# Interface swaps in a minibinder against bacterial tRNA-specific adenosine deaminase

Target sequence: MDDAGFMRVALAEAAKAAASGEVPVGAVVVCGGKVFARGANRPIAASDPTAHAEIVALRRAARRRGNYRLPDCDLYVTVEPCAMCLGALVQTRIRRLVFGAPDPKAGAVSSTMRFPFERLNHRPEVLAGILAAESSALLRDFFRERRNS

Starting binder sequence: QSSYIRRFARYFRKIAKEFTPDELREMIEIYEDDIMDDDDDDDDSEESLDFTYIFLSALAEALRRRNQ

Modelled complex:
């Protein structure tokens, strides 16, 4: 499975979030070329402002590994991560960050800020824009459906 | 809501068509394993589990069509 394939898994998680009334963001942790953990955005359902798809997926991966460090793993997320999630990613030593659509409101890689990885003790490789159109369409459909219902 | 479920079922079928047969087999295993794990830990809704089954069904159907 290539980067687009793993992002499609993340898009399936995003669609699950949408179906549950959550903003459709999905995330996948990939270790050794295999899906290791998945997460769907759920701050409303969990009553937890930190329950973003990335955080859910990283917690599951760390628990499964028995270690919060995941230096051999990649994180795929359908939407540009916020500063909170980038901070969590640094703590886990994630090797690569792959994301889809930019988030002009909360995205911290390069939208609302340029996250200062170089000033921290870990810097992931970053790849943007993988299946961005698909991620954007799911977001637009979600918000349009709620206004028009 | 049945119309809401049908809309996401169509979306899931669209996603499933983008995978190769080998990828579909891998995905089916992944989602089957998650169903077993989620039963232990997650208070999350019956709707979340329902959509996991719907996606799993879409993957299986896509694989069957590739084998014809």

The site centered on a target helix whose small side chains, Ala12, Ala15, Ala18 and Ala19, left room for bulky binder residues. Beside it lay the target's nonpolar Met1, Val9 and Val35 and a basic stretch including Arg38, Arg42 and Arg60. The 68-residue binder met this surface with three helices and an acidic loop.

All complexes were modeled, so both structures and binding outcomes were predictions rather than measurements. Each step applied swaps to the current lead, initially the starting binder.

## Step 1: p.Phe12His + p.Asp42Leu

Binder Phe12, in the first helix, rested on target Ala12 and Ala15, while loop residue Asp42 paired with target Arg42 and Arg60. The swaps left predicted binding about the same and were not kept. His12 retained the alanine contacts and hydrogen-bonded to the backbone of target Ala12, and Leu42 lay against target Val56 and Arg60. These contacts may have offset the lost salt bridges.

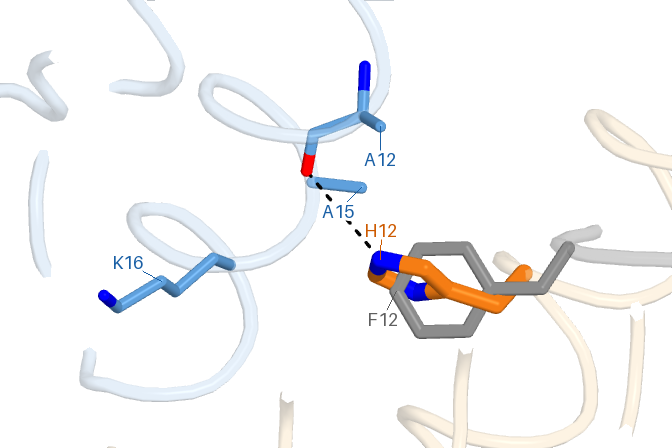
The p.Phe12His swap, with the old side chain gray, the new one orange and target Ala12, Ala15 and Lys16 blue. Here and below, any dashes link polar atoms that lie close in one sampled model; the discussion ignores those that don't recur across predictions.

## Step 2: p.Phe19Trp + p.Met27Tyr

Binder loop residue Phe19 touched target Met1, Gly5 and Arg8, and second-helix Met27 touched target Met1 and Val9. The variant scored level with the current lead and was set aside. The binder shifted, leaving Trp19 on target Arg8 alone. Tyr27 perhaps compensated by reaching target Met1, Arg8, Val9 and the Gly5 backbone.

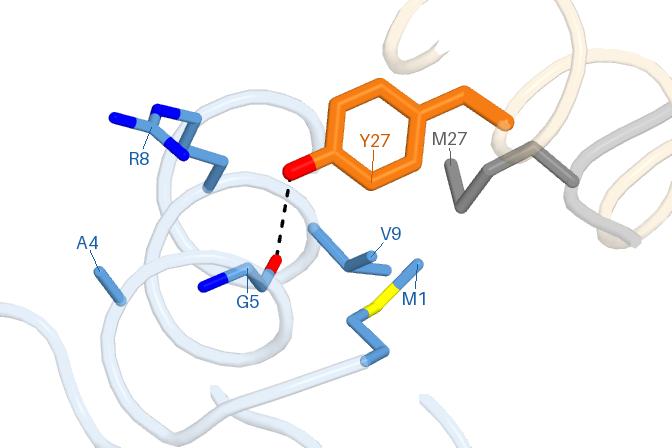
The p.Met27Tyr swap with target Met1, Gly5, Arg8 and Val9.

## Step 3: p.Glu26Asn + p.Tyr31Ile

In the binder's second helix, Glu26 grazed target Met1, Gly33 and Lys34, while Tyr31 hydrogen-bonded to target Glu13 and leaned on Arg38. Expected affinity hardly changed, and the current lead stayed. In a shifted pose, Ile31 kept only the contact with target Arg38. A hydrogen bond from Asn26 to the backbone of target Val35 may have balanced the loss.

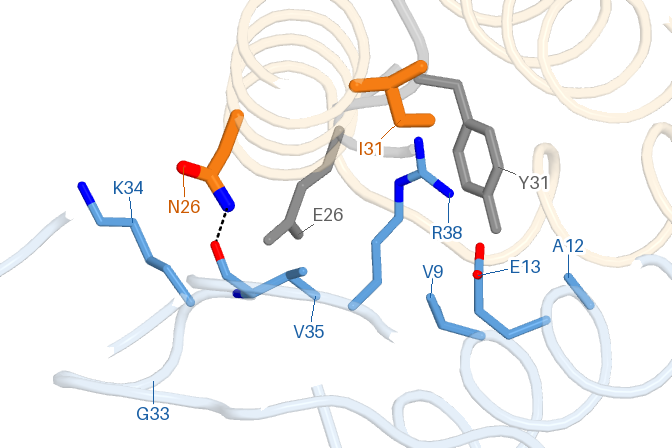
The p.Glu26Asn + p.Tyr31Ile swaps with target Glu13, Lys34, Val35 and Arg38.

## Step 4: p.Phe19Tyr + p.Tyr31Arg + p.Ser45Pro

Binder Phe19 covered target Met1, Gly5 and Arg8, Tyr31 met target Glu13 and Arg38, and loop residue Ser45 had no lasting partner. The combination was predicted to impair binding and was dropped. The binder could not be placed reliably, so new contacts were unknown. Repulsion between binder Arg31 and target Arg38 was one possible cause.

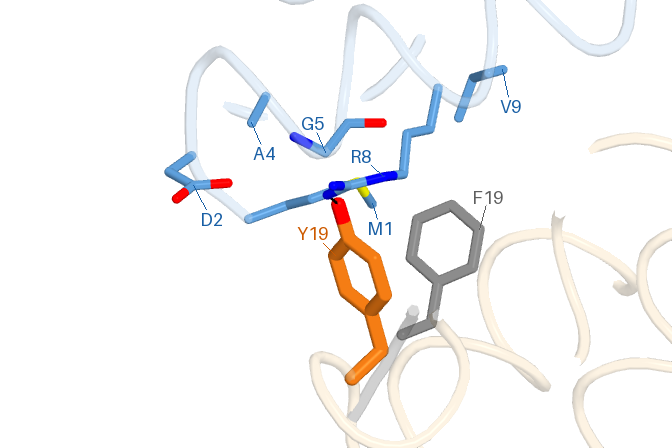
The p.Phe19Tyr swap with target Met1, Gly5, Arg8 and Val9.

## Step 5: p.Tyr11Lys + p.Ile30Ala

Tyr11 in the binder's first helix lay on target Ala15, and Ile30 in the second on target Val35. The calculation disfavored the pair, which was discarded. No dependable complex emerged, but both swaps removed nonpolar bulk, plausibly loosening the fit of either helix.

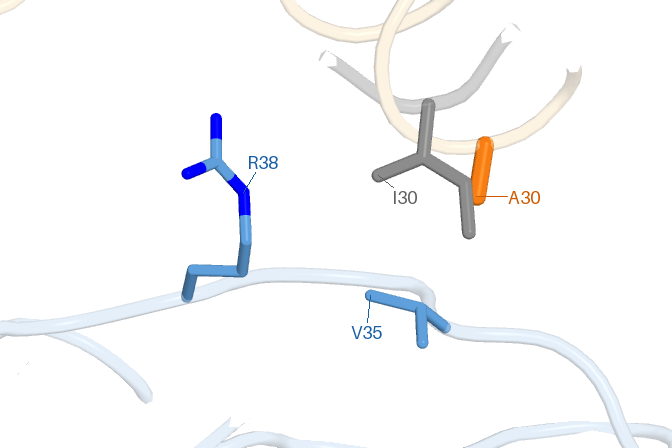
The p.Ile30Ala swap with target Val35 and Arg38.

## Step 6: p.Arg7His + p.Glu26Phe

Binder Arg7, in the first helix, formed a salt bridge with target Glu145, while Glu26 only brushed target Met1, Gly33 and Lys34. This variant scored below the current lead and was not kept. Its placement was uncertain. A mostly neutral histidine would pair poorly with glutamate, although that bridge had vanished without net cost in step 2, so the cause remained open.

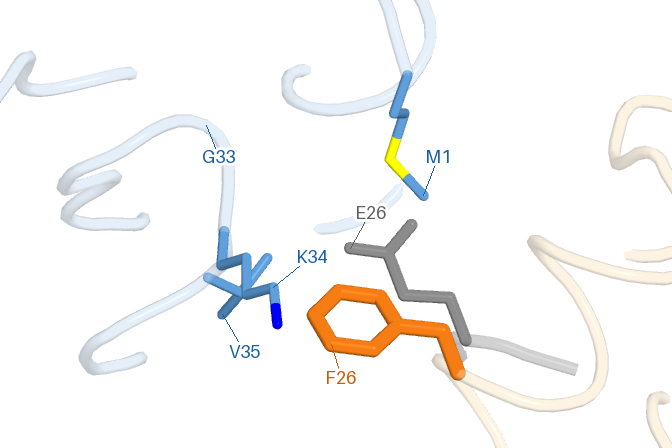
The p.Glu26Phe swap with target Met1, Gly33, Lys34 and Val35.

## Step 7: p.Arg7Lys + p.Thr52Asp

Binder Arg7 paired with target Glu145, and third-helix Thr52 scarcely reached target Lys16. The swaps were predicted to improve binding, and the variant became the current lead.

Lys7 preserved the salt bridge, while Asp52 formed new ones with target Lys16 and Arg38, probably outweighing its closeness to the negative target Glu13. Elsewhere, binder Tyr11 gained target Leu138, Phe19 gained target Val9 and Asp34 paired with target Arg64, though Asp42 lost target Arg60. The new charge pairing offered a likely explanation, but neither swap was tested alone.

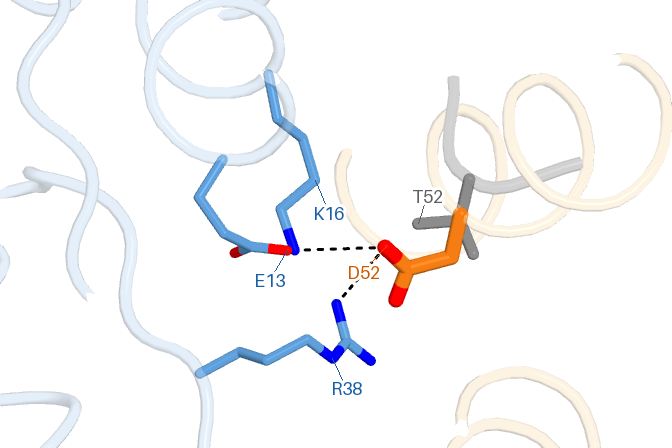
The p.Thr52Asp swap with target Glu13, Lys16 and Arg38.

## Step 8: p.Glu23Val + p.Glu26Asp + p.Asp34Glu

Along the binder's second helix, Glu23 touched target Met1 near Asp2, Glu26 skimmed the surface around target Lys34, and Asp34 bridged target Arg38 and Arg64. These swaps were expected to reduce affinity sharply and were rejected. The model gave no trustworthy arrangement. The longer Glu34 might have fitted poorly between the arginines, but the other swaps could equally have been responsible.

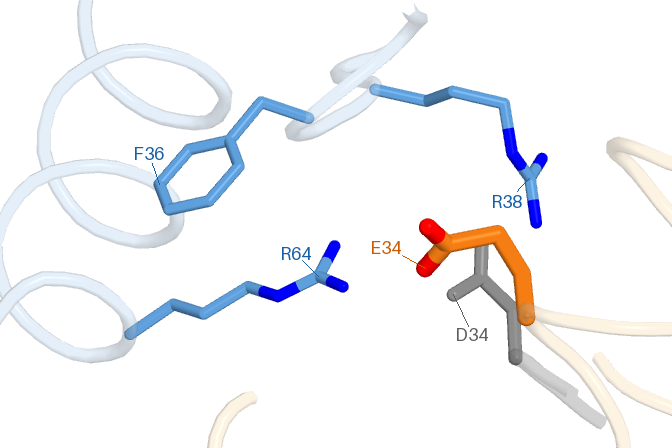
The p.Asp34Glu swap with target Phe36, Arg38 and Arg64.

## Step 9: p.Glu26Ile + p.Phe51Tyr

Binder Glu26 sat at the rim near target Lys34, and third-helix Phe51 rested on target Lys16 and Ala19. The calculation showed no clear preference, so the current lead remained. Ile26 found no stable partner, and binder Tyr4 lost its hold on target Ala18 and Ala19. Tyr51 kept the old ring's contacts, suggesting room for a hydroxyl.

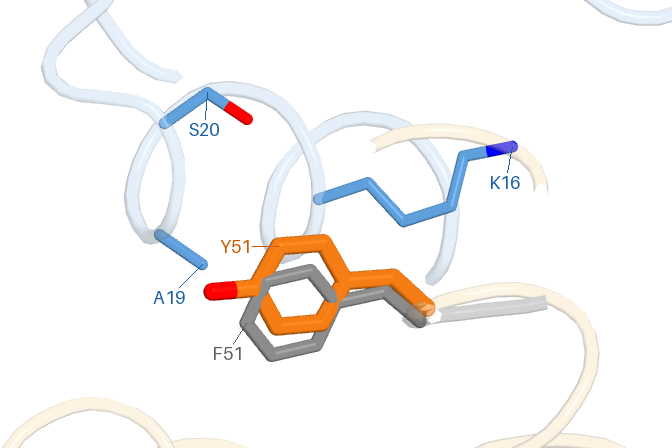
The p.Phe51Tyr swap with target Lys16, Ala19 and Ser20.

## Step 10: p.Ile15Leu + p.Ile30Phe + p.Asp37Glu

Binder Ile15, in the first helix, sat against target Arg8, Leu11 and Ala12. Ile30 touched target Val35, and loop residue Asp37 made no persistent contact. The variant scored far above the current lead and replaced it.

Leu15 kept the same neighbors, Phe30 spread across target Val35, Phe36 and Arg38, and Glu37 formed a salt bridge with target Arg64. Binder Tyr31 gained target Val9 but lost its hydrogen bonds. Broader coverage of the target strand by the ring and the longer reach of glutamate probably helped, although the contributions could not be separated.

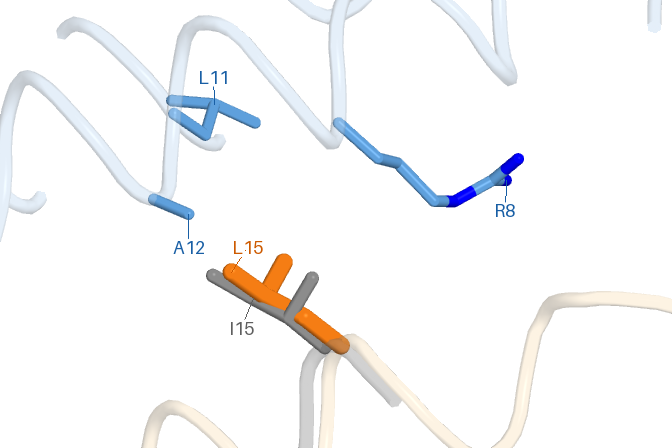
The p.Ile15Leu swap with target Arg8, Leu11 and Ala12.

## Step 11: p.Phe8His + p.Thr20Ser + p.Phe51Leu

Binder Phe8, in the first helix, covered target Ala15, Ala18 and Ala19. Loop residue Thr20 had no regular partner, and Phe51 met target Lys16 and Ala19. Predicted binding was essentially unchanged, and the swaps were not retained. His8 still covered target Ala15 and Ala19, and Leu51 kept its predecessor's contacts, so smaller side chains apparently sufficed.

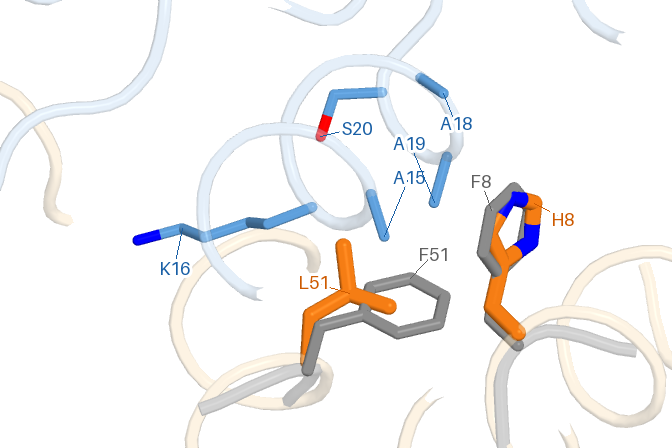
The p.Phe8His + p.Phe51Leu swaps with target Ala15, Lys16, Ala18 and Ala19.

## Step 12: p.Pro21Ala + p.Met27Leu

Pro21, at the start of the binder's second helix, did not steadily engage the target, whereas Met27 touched target Met1 and Val9. The pair was expected to enhance affinity and was carried into the current lead.

Ala21 stayed off the interface, and Leu27 kept the same partners. Binder Phe30 added target Ala37 and Tyr31 regained its hydrogen bond to target Glu13, while Glu18 lost its salt bridge to target Arg8. The contacts did not clearly explain the gain. The less flexible leucine or an altered helix start may have seated the helix better.

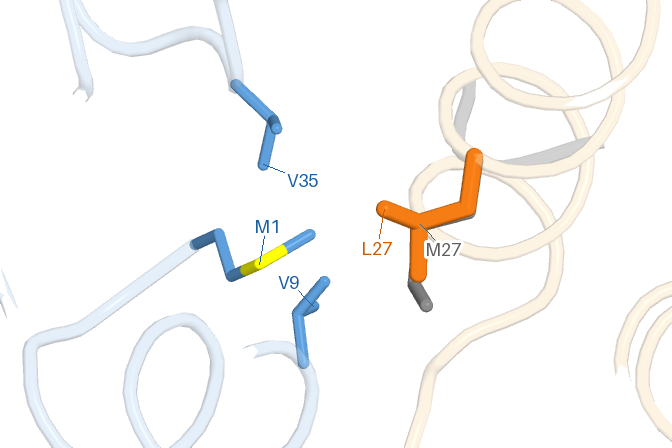
The p.Met27Leu swap with target Met1, Val9 and Val35.

## Step 13: p.Asp33Glu + p.Phe51Leu + p.Ser57Gln

The binder's helical Asp33 and Ser57 lacked stable target contacts, while Phe51 lay on target Lys16 and Ala19. The variant scored about even with the current lead and was not adopted. Glu33 and Gln57 remained unengaged, and Leu51 again held the same partners, suggesting that an aromatic ring was unnecessary there.

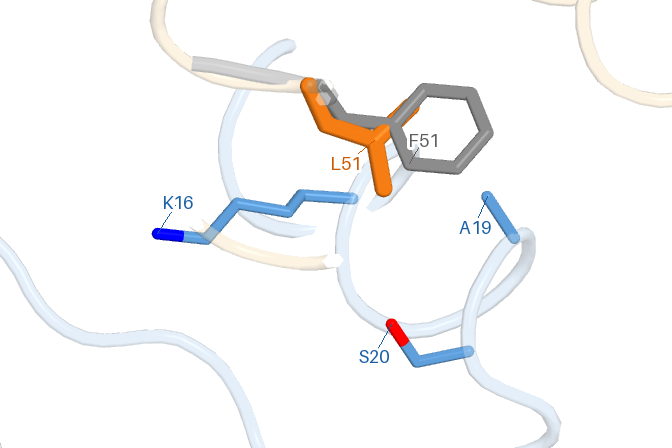
The p.Phe51Leu swap with target Lys16, Ala19 and Ser20.

## Step 14: p.Tyr4Ala + p.Phe8His + p.Ala60Lys

In the binder's first helix, Tyr4 hydrogen-bonded to the backbone of target Ala18 and Ala19, and Phe8 covered those residues and target Ala15. Third-helix Ala60 lay outside the interface. Expected affinity was similar, and the current lead stood. Neither Ala4 nor Lys60 engaged the target, while His8 retained target Ala15 and Ala19. The tyrosine's hydrogen bonds thus appeared dispensable.

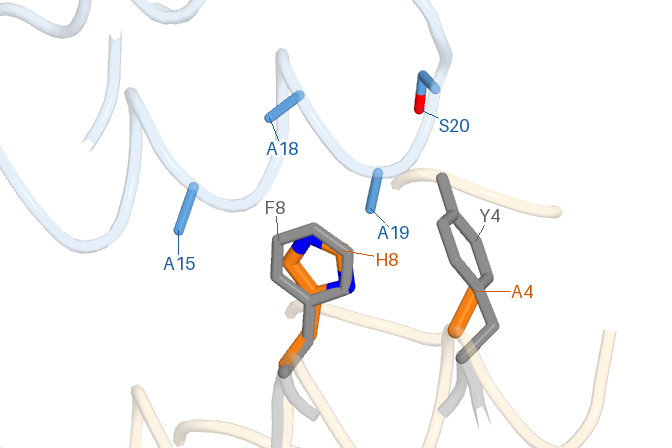
The p.Tyr4Ala + p.Phe8His swaps with target Ala15, Ala18, Ala19 and Ser20.

## Step 15: p.Arg10Glu + p.Asp43Glu

Binder Arg10, in the first helix, had no consistent partner, while loop residue Asp43 touched target Arg42 and paired with Arg60. The calculation neither favored nor disfavored the swaps, which were left out. Glu10 stayed free and Glu43 only grazed target Arg42. Binder Asp41 paired with target Arg63, suggesting that the acidic loop could trade partners.

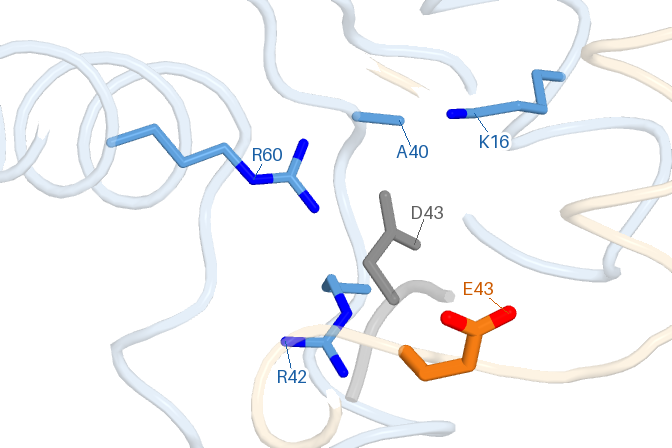
The p.Asp43Glu swap with target Arg42 and Arg60.

## Step 16: p.Glu18Phe + p.Phe30Leu

Binder Glu18, ending the first helix, leaned on target Arg8, and Phe30 spanned target Val35 through Arg38. The swaps were predicted to impair binding severely and were discarded. The binder moved, with Phe18 meeting target Glu134 and Leu30 touching target Val9 and Val35, while Lys7 lost target Glu145. Reduced strand coverage was a plausible cause, consistent with steps 5 and 10, but Phe18 could also have displaced the binder.

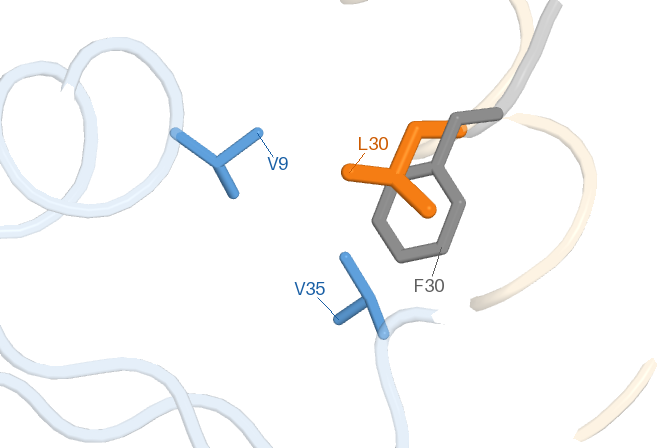
The p.Phe30Leu swap with target Val9 and Val35, the old binder superimposed on the new pose.

## The resulting design

The best design came from step 12 and scored far above the start, with a confidently modeled interface. It carried p.Arg7Lys + p.Ile15Leu + p.Pro21Ala + p.Met27Leu + p.Ile30Phe + p.Asp37Glu + p.Thr52Asp.

Final binder sequence: QSSYIRKFARYFRKLAKEFTADELRELIEFYEDDIMEDDDDDDDSEESLDFDYIFLSALAEALRRRNQ

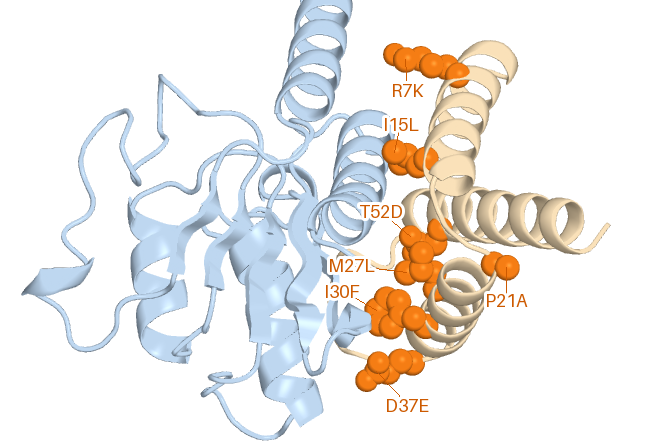
The whole final complex, with the target pale blue, the binder pale orange and side chains differing from the start as orange spheres.

## What the target wants from a binder

The predictions favored broad nonpolar coverage. Binder Phe8, Tyr11, Phe12, Leu15 and Phe55 lined the alanine-rich target helix, Phe19 and Leu27 covered target Met1 and Val9, and Phe30 lay across the neighboring strand beside Tyr31. Around this core, the favored designs matched charges: Lys7 faced target Glu145, Asp52 faced target Lys16 and Arg38, and Asp34 and the acidic loop faced the target's arginines.

Binder positions 4, 8 and 51 tolerated smaller side chains, and extra hydrogen bonds did not reliably improve predicted binding. Disfavored combinations suggested avoiding a smaller side chain at binder position 30, positive charge at 11 or 31, histidine at 7, and nonpolar replacements for Glu18 or Glu23. Even lengthening Asp34 warranted caution. Because swaps always came in groups, these individual preferences remained inferences.